Antibody variants against a DUF35 domain-containing protein

A tryptophan on a beta strand marks the site examined here, flanked by loops that mix aromatic, polar and charged side chains. It belongs to a DUF35 domain-containing protein from Methanobacteriales, and the binder is an antibody Fv.

Target sequence: MSQWKEVKREEEQNEKPNFWEPNVVGETLQGTYIDIEEDVGQFKSKLYTIRTSEGEVKVWGSTVLDGLMEKVDLGVEVRITFKGKQPSKSGKNPWKDFKVEYR

Starting antibody: VH: QITLKESGPTLVKPTQTLTLTCTVSGFSLTDHAVHWIRQPPGKALEWLGVIYEDDDKFYNAAFMSRLTITKDNSKNQVVLTMNNMDPVDTATYYCARGIDDSPGGWYWGQGTLVTVSS VL: DIQMTQSPSSLSASVGDRVTITCKASQDIIYLLAWYQQKPGKAPKLLIYDASTRHTGVPDRFSGSGYGTDFTFTISSLQPEDIATYFCQQDYSSPFTFGQGTKLEIK

Folding the sequences together gives this model.
């Protein structure tokens, strides 16, 4: 009995190509930390560039990620894991938590 | 409701100092930066500068020799001071605040027209 | 400074027409581009931010696309109330800069 094969749609065009914006706890990004740009946008954010086997990927900085990434030198292999959003002590907006590993 | 409103003189003589006040409501100046922008009649908008919540200030190099931005958090006011006004400085002046969810995009005040003429 | 080159500078179209306006940045600004509508005597109104995200309350006929240096703003079916000047703004780095605008008129 032949199985039906689904014709898959082309994926919708990614409006923010080459950005890692995790929303599932445990989602990881692994590659070589090759660049950081500072003072980007009106919030003067950091913008990290990670070279992966599939190309260069950009990651927006944040309070937690910046604190972890400043301990890692450019050129080092990193693995960044999204740990989820955590409640703030003051009841303000949740903050994103991460784990950063290097070798 | 987030609002910004510019106030100050509508007519300034050449060489005089312009002082404009942006009064904000619906948010705190301790939490958000405020930008100043102007638009000469029939011309493109020009960004003048910004004051951040921690009082850091950045000015467009074209104006920085005669431009000062200050604020009073308790009064919900941001003040633009521009020295040595010239007729080419005739413009509508706006204050603006960024939207919450993005590094781009602004909420604008209604603007105030300042004419520099003898 | 990042220069924003917008085209066309003016455009006449009929109600129901598709209108396309382009904006080119002098350097890579990723997706940090906003589109505004400005009617005479009024403050700019934010329509699109992050190149393609419609601001709250903006009708579906307004859309944006692009990444890097080349950006497009589209009105899918022009309405009479869309008469205005439209302009782009880069939000990538200070000084934040603006296109010169496109004046849109109804034939």
């Amino acid at each position: 009995m032949s199985q039906w094969k689904e014709v898959k749609r082309e994926e919708e065009q990614n409006e923010k190509p080459n950005f890692w914006e995790p929303n599932v706890v445990g989602e990881t990004l692994q590659g070589t930390y090759i660049d950081i740009e500072e003072d980007v946008g009106q919030f003067k954010s950091k913008l990290y560039t990670i070279r992966t086997s599939e190309g260069e990927v950009k990651v927006w900085g944040s309070t937690v990620l910046d604190g972890l990434m400043e301990k890692v030198d450019l050129g080092v292999e990193v693995r960044i894991t999204f740990k989820g959003k955590q409640p703030s002590k003051s009841g303000k907006n949740p903050w994103k938590d991460f784990k950063v590993e290097y070798r | 409701q987030i609002t910004l409103k510019e106030s100050g003189p509508t007519l300034v003589k050449p060489t005089q100092t312009l002082t404009l006040t942006c009064t904000v409501s619906g948010f705190s100046l301790t939490d958000h930066a405020v930008h100043w922008i102007r638009q000469p009649p029939g011309k493109a908008l020009e960004w003048l500068g910004v004051i951040y919540e921690d009082d850091d200030k950045f000015y467009n190099a074209a104006f920085m020799s005669r431009l000062t931005i200050t604020k009073d958090n308790s009064k919900n006011q941001v003040v633009l001071t521009m020295n040595n006004m010239d007729p080419v400085d005739t413009a509508t002046y706006y204050c603006a605040r960024g939207i919450d969810d993005s590094p781009g995009g602004w909420y604008w005040g209604q603007g105030t027209l300042v004419t520099v003429s003898s | 400074d990042i220069q924003m080159t917008q085209s066309p500078s003016s455009l006449s179209a009929s109600v129901g027409d598709r209108v396309t306006i382009t904006c080119k940045a002098s350097q890579d600004i990723i997706y940090l581009l906003a589109w505004y509508q400005q009617k005479p005597g009024k403050a700019p109104k934010l329509l699109i931010y992050d190149a393609s995200t419609r601001h709250t309350g903006v009708p579906d006929r307004f859309s944006g696309s692009g990444y890097g240096t080349d950006f497009t703003f589209t009105i899918s079916s022009l309405q009479p109330e869309d008469i205005a000047t439209y302009f782009c703004q880069q939000d990538y780095s200070s000084p934040f800069t603006f296109g010169q605008g496109t004046k849109l008129e109804i034939k």

HC and LC mark the antibody's heavy and light chains, and residues without a prefix are the target's. Numbering runs sequentially along each chain. Each step changes the parent sequence, the best design so far, and is compared with it. All structures and effects on binding are a prediction model's presumably sensible guesses, and none has been measured.

1. What does HC G98Q + LC I30E do, when the glycine only grazes Q42 and the isoleucine rests against F19, K58 and W60? The pair is predicted to destabilize the complex greatly and is dropped. No reliable pose emerges. A carboxylate probably suits this aromatic patch poorly, though the glutamine could also crowd its surroundings.

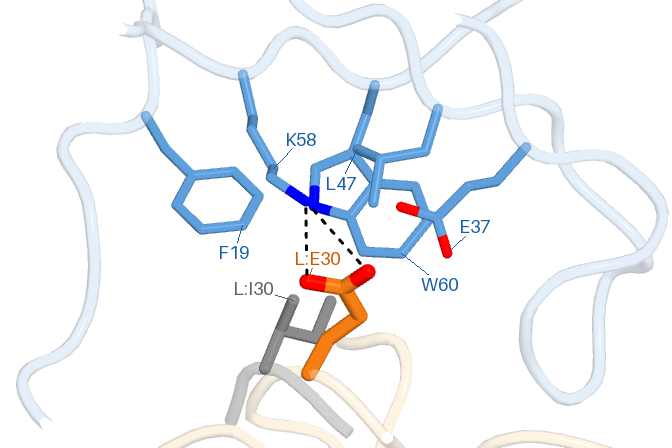
LC I30E is shown near F19, K58 and W60, with the old side chain gray, the new one orange and target residues blue. Each close-up shows one of several predicted models, with close polar atoms joined by dashes; some don't hold up in repeat predictions, and the text doesn't count them.

2. How does HC P103N + LC S52K fare, given that the proline touches F43 and W60 and bonds to Q42 through its backbone, while the serine hydrogen-bonds to E15? Computed binding holds about level, and the parent sequence stays. The asparagine keeps a backbone bond to Q42, touches G41 and F43, and hydrogen-bonds to S45 and the backbone of Q42 and F43. The lysine finds no lasting partner. Gains and losses may cancel, or both positions may be tolerant.

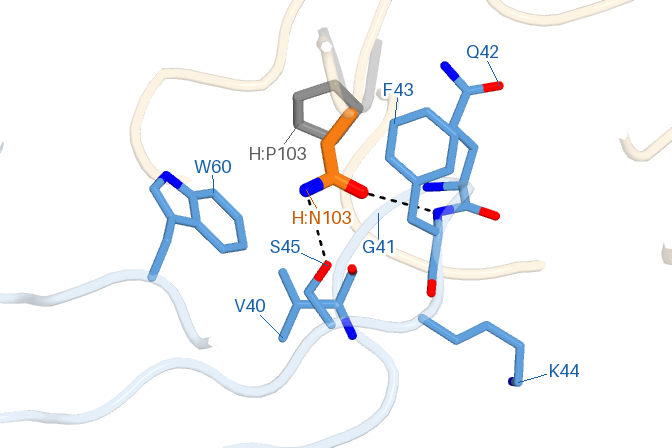
HC P103N is shown with Q42, F43, S45 and W60.

3. LC Y31 lies against K16, F19 and W60 and hydrogen-bonds to W60, whereas LC D91 just brushes G41 and Q42. What follows from LC Y31K + LC D91E? This variant is predicted to bind much more weakly and is discarded. Its placement is uncertain. Losing the well-connected tyrosine seems the likelier cause, but this step cannot separate the changes.

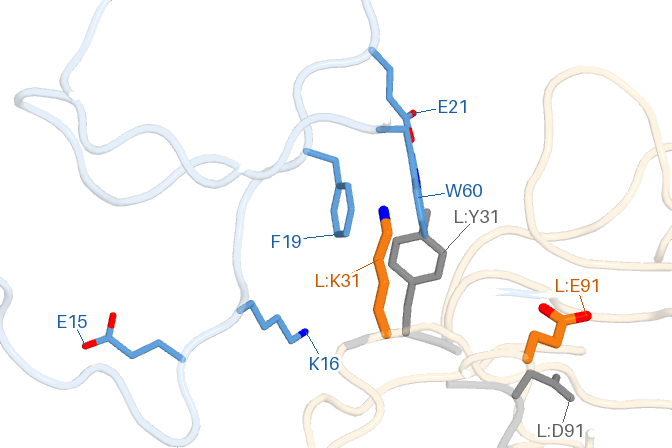
LC Y31K + LC D91E is shown with K16, F19 and W60.

4. What about LC Y31K alone, replacing the same ring against K16, F19 and W60? Computed binding goes far down, so the tyrosine stays. There is no dependable pose, but this change is enough for a loss like that in step 3. A flexible, charged lysine presumably cannot reproduce the tyrosine's flat packing and hydrogen bond.

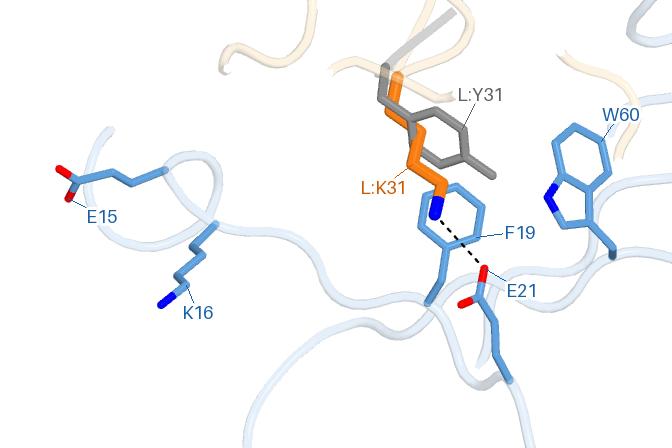
LC Y31K appears among E15, K16, F19, E21 and W60.

5. LC Y92 hydrogen-bonds to E37, leans on V40 and pairs its backbone with that of G41. With the tyrosine beside W60 changed too, how does LC Y31F + LC Y92W do? It comes out far behind in the prediction, with no trustworthy structure, and is set aside. Both positions remain aromatic but lose their hydroxyls, so lost hydrogen bonds or the tryptophan's bulk could be responsible.

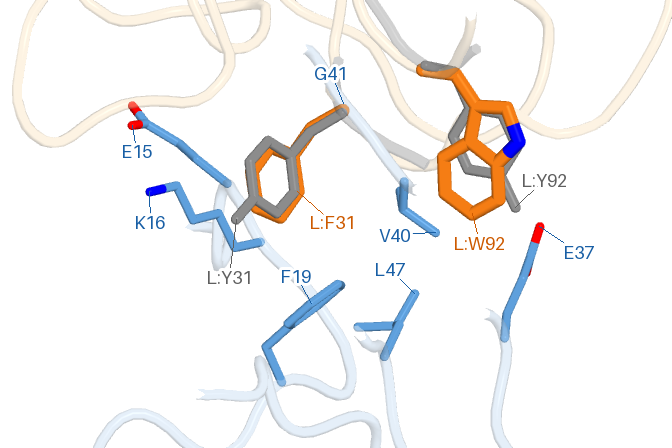
LC Y31F + LC Y92W is laid onto the parent's pose near F19, E37 and V40.

6. What happens with HC P103R + LC Y31K, replacing the proline by Q42, F43 and W60 and the tyrosine by K16, F19 and W60? The combination is predicted to diminish binding sharply and is not kept. Its contacts cannot be assigned. LC Y31K caused a similar loss alone, so little can be inferred about the arginine.

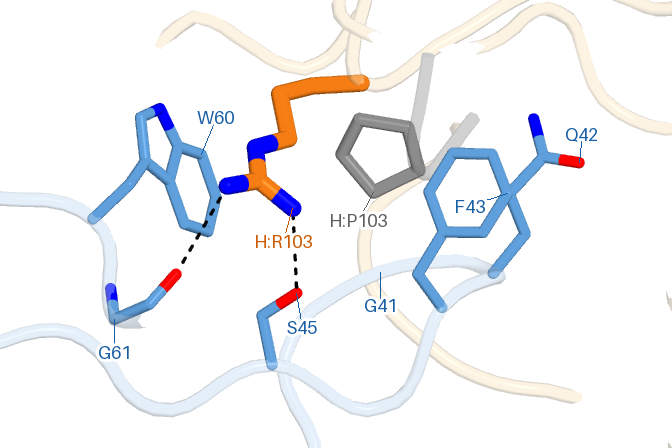
HC P103R is drawn beside Q42, F43, S45 and W60.

7. How does LC D91E behave alone, where the aspartate skims G41 and Q42? Predicted binding is essentially unchanged, and the parent sequence is retained. The glutamate makes the same marginal contact, suggesting room for a longer acid but nothing to gain from it.

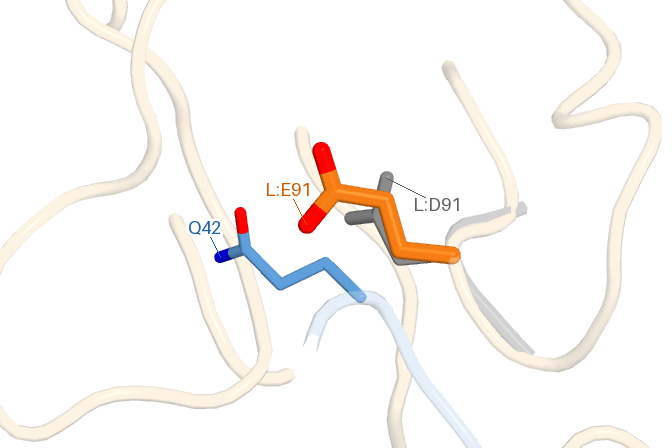
LC D91E is shown next to Q42.

8. LC D50 lies against K16 in a salt bridge, and LC Y31 contacts K16, F19 and W60. What is the effect of LC Y31W + LC D50I? It is predicted to destabilize the complex severely, and both changes are dropped. No clear pose results. Isoleucine cannot form the salt bridge, and tryptophan may not fit the tyrosine's place; either could explain the loss.

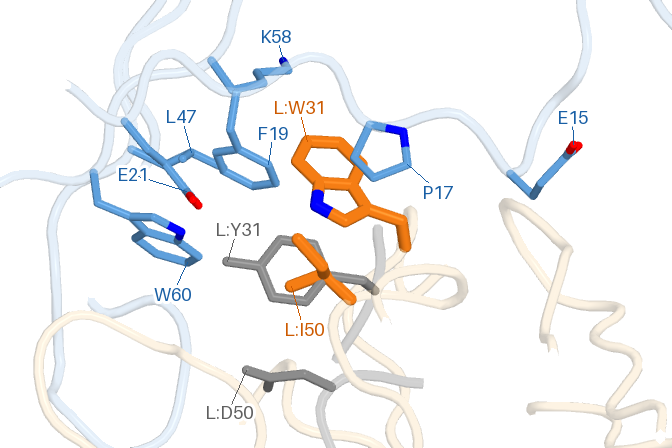
LC Y31W + LC D50I is shown with P17, F19 and W60.

9. What does LC Y92L do at the tyrosine that meets E37, V40 and G41? Computed binding goes down, plainly but less steeply than in the earlier losses, and the tyrosine remains. The pose is unresolved. Leucine might preserve some nonpolar contact with V40, but its side chain cannot hydrogen-bond to E37.

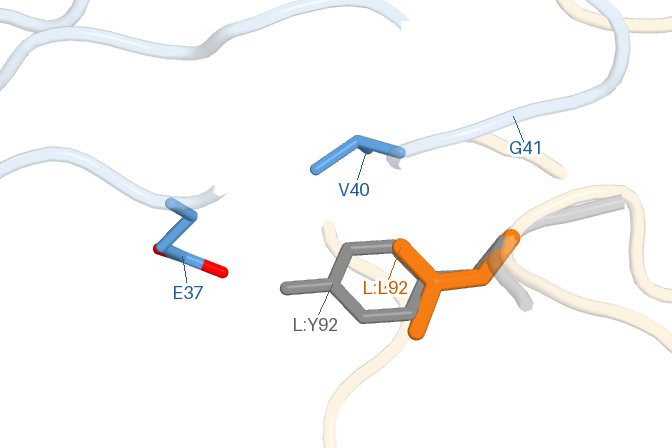
LC Y92L appears beside E37, V40 and G41.

10. LC F96 sits against G41 and Q42, and LC Y31 is hydrogen-bonded to W60. Where does LC Y31F + LC F96P land? Far behind in the prediction, so it is left out. With no reliable structure, the missing hydroxyl, the missing ring and proline's backbone constraint all remain possible causes.

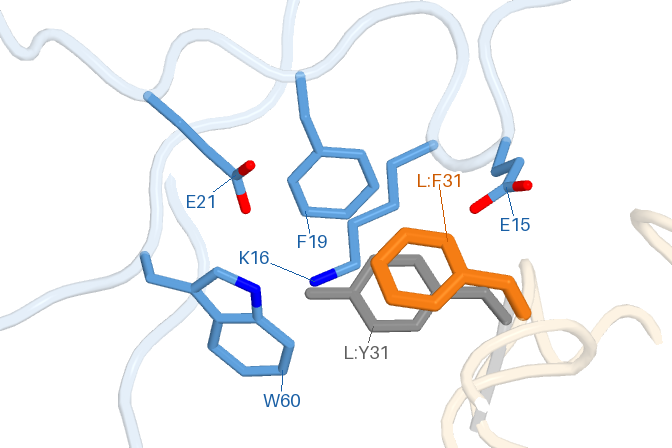
LC Y31F is placed on the parent's pose near K16, F19 and W60.

11. What if LC F96T alone replaces the ring against G41 and Q42? The antibody is predicted to bind far more weakly, and the change is rejected. It has no well-defined pose. Glycine leaves the target's backbone exposed, and a small, polar threonine probably covers it less well than a flat ring.

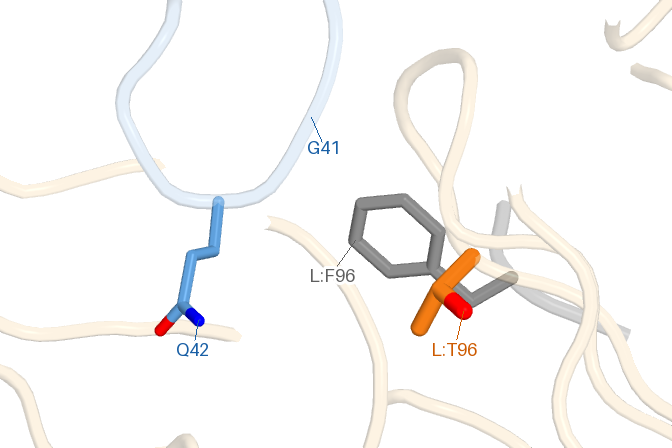
LC F96T is shown with G41 and Q42.

12. And LC F96M, with a longer, nonpolar side chain at that same contact with G41 and Q42? This too is predicted to diminish binding greatly, so phenylalanine stays. The new contacts are uncertain, but steps 11 and 12 together suggest that the ring's shape matters beyond its hydrophobicity.

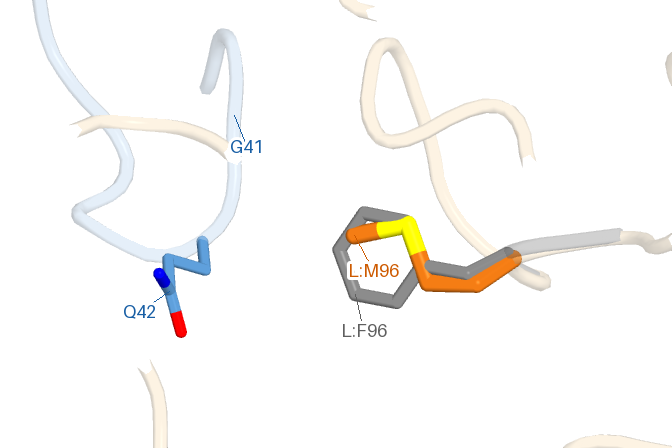
LC F96M is overlaid on the parent's pose beside G41 and Q42.

13. How does LC I30K + LC Y92R fare, replacing the isoleucine on F19, K58 and W60 and the tyrosine on E37, V40 and G41? Computed binding goes down steeply, and the pair is abandoned. No credible pose is found. Step 9 makes the lost tyrosine a plausible cause, while the lysine's own effect is not isolated.

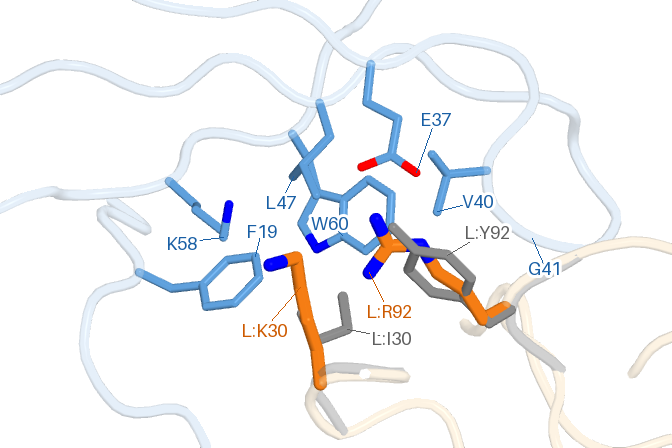
LC I30K + LC Y92R is laid onto the parent's pose near F19, E37, V40 and W60.

14. HC Y52 touches K44 and hydrogen-bonds to the backbone of Q42, while LC Y92 bonds to E37. What comes of HC Y52H + LC Y92D? The variant is predicted to bind much more weakly and is not carried forward. Its geometry is uncertain. Aspartate could repel E37 and would offer V40 little surface, and the shorter histidine may also contribute.

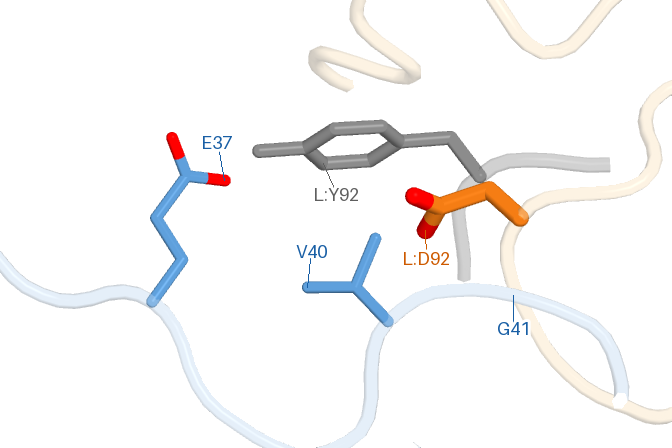
LC Y92D is drawn with E37, V40 and G41.

15. What does HC P103R + LC I30K do, replacing the proline on Q42, F43 and W60 and the isoleucine on F19, K58 and W60? It is predicted to stabilize the complex and becomes the parent sequence. The arginine lies against W60, keeps a backbone hydrogen bond to Q42 and adds a bond to S45. The lysine forms a salt bridge with E37, and LC Y31 gains a hydrogen bond to E21. Either change could drive the gain. Their acceptance here suggests that the losses in steps 6 and 13 came from replacing the tyrosines.

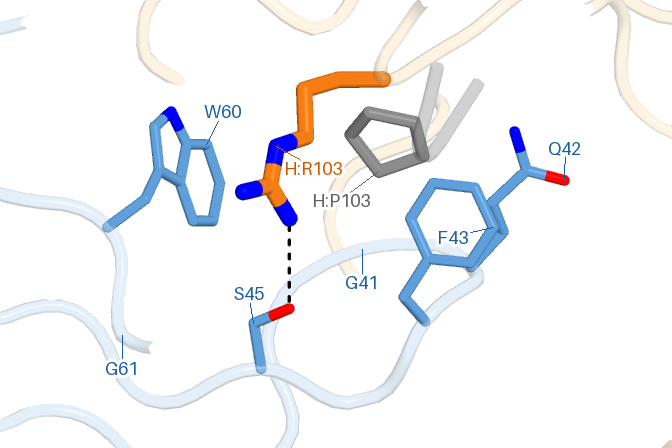
HC P103R appears among G41, Q42, F43, S45 and W60.

16. What happens when HC W106F replaces a tryptophan that hydrogen-bonds to Q42? The change is predicted to boost binding and joins the parent sequence. Phenylalanine rests against Q42, which now hydrogen-bonds to LC D91 and the backbone of HC G105. The bonds from the HC R103 backbone to Q42 and from LC Y31 to E21 disappear. The smaller ring may let Q42 settle among better-placed partners.

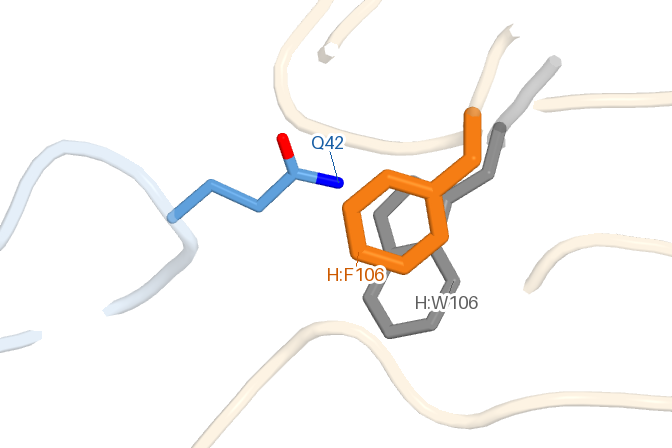
HC W106F is shown beside Q42.

17. HC F58 touches K44, while LC K30 pairs with E37 and lies against L47 and K58. How does HC F58R + LC K30I turn out? It comes out ahead in the prediction and is kept. The restored isoleucine again covers F19, K58 and W60. The arginine sits near the like-charged K44, which does not itself explain a gain. However, HC D56 now forms a salt bridge with K44, while HC Y52 loses its bond to the Q42 backbone. The renewed packing or the new bridge may outweigh the costs, but neither change can be credited alone.

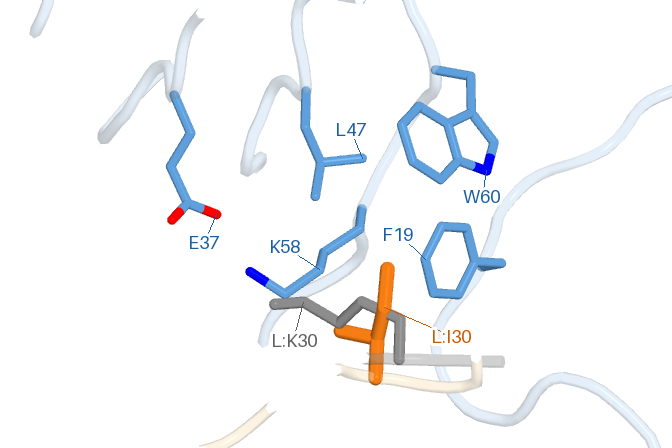
LC K30I is shown with F19, E37, L47, K58 and W60.

The best design overall carries HC F58R + HC P103R + HC W106F with the starting light chain, and it is predicted to bind far more tightly than the start.

Final antibody: VH: QITLKESGPTLVKPTQTLTLTCTVSGFSLTDHAVHWIRQPPGKALEWLGVIYEDDDKRYNAAFMSRLTITKDNSKNQVVLTMNNMDPVDTATYYCARGIDDSRGGFYWGQGTLVTVSS VL: DIQMTQSPSSLSASVGDRVTITCKASQDIIYLLAWYQQKPGKAPKLLIYDASTRHTGVPDRFSGSGYGTDFTFTISSLQPEDIATYFCQQDYSSPFTFGQGTKLEIK

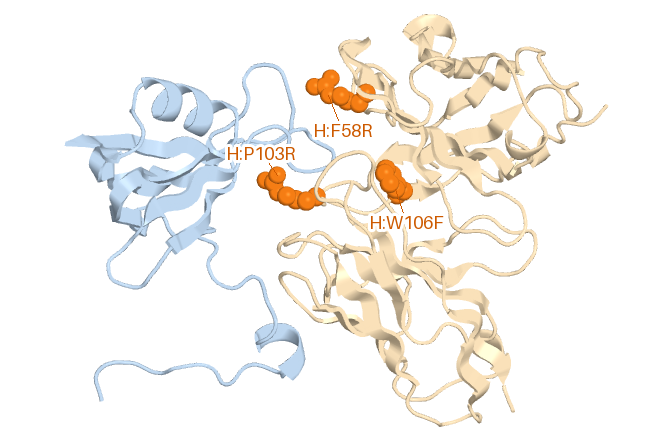
The whole final complex shows the target in pale blue, the antibody in pale orange and the side chains that differ from the start as orange spheres.

The predictions favor a light chain that covers the F19 and W60 patch and the stretch from E37 to Q42. They favor tyrosine at LC 31 to pack against and hydrogen-bond to W60, tyrosine at LC 92 to reach E37 and V40, and phenylalanine at LC 96 over G41 and Q42. Isoleucine suits LC 30, although lysine is accommodated alongside HC P103R.

In the heavy chain, they favor phenylalanine over tryptophan at HC 106, with Q42 bonded to HC G105 and LC D91. The best modelled interface also has arginine at HC 103 spanning S45 and W60, and arginine at HC 58 with HC D56 paired to K44, though neither arginine is tested alone.

The clearest changes to avoid, on these predictions, are those that remove the rings at LC 31, LC 92 or LC 96. Other aromatics in place of the two tyrosines, and acids at LC 30 or LC 92, also look unfavorable, but that evidence comes only from paired changes.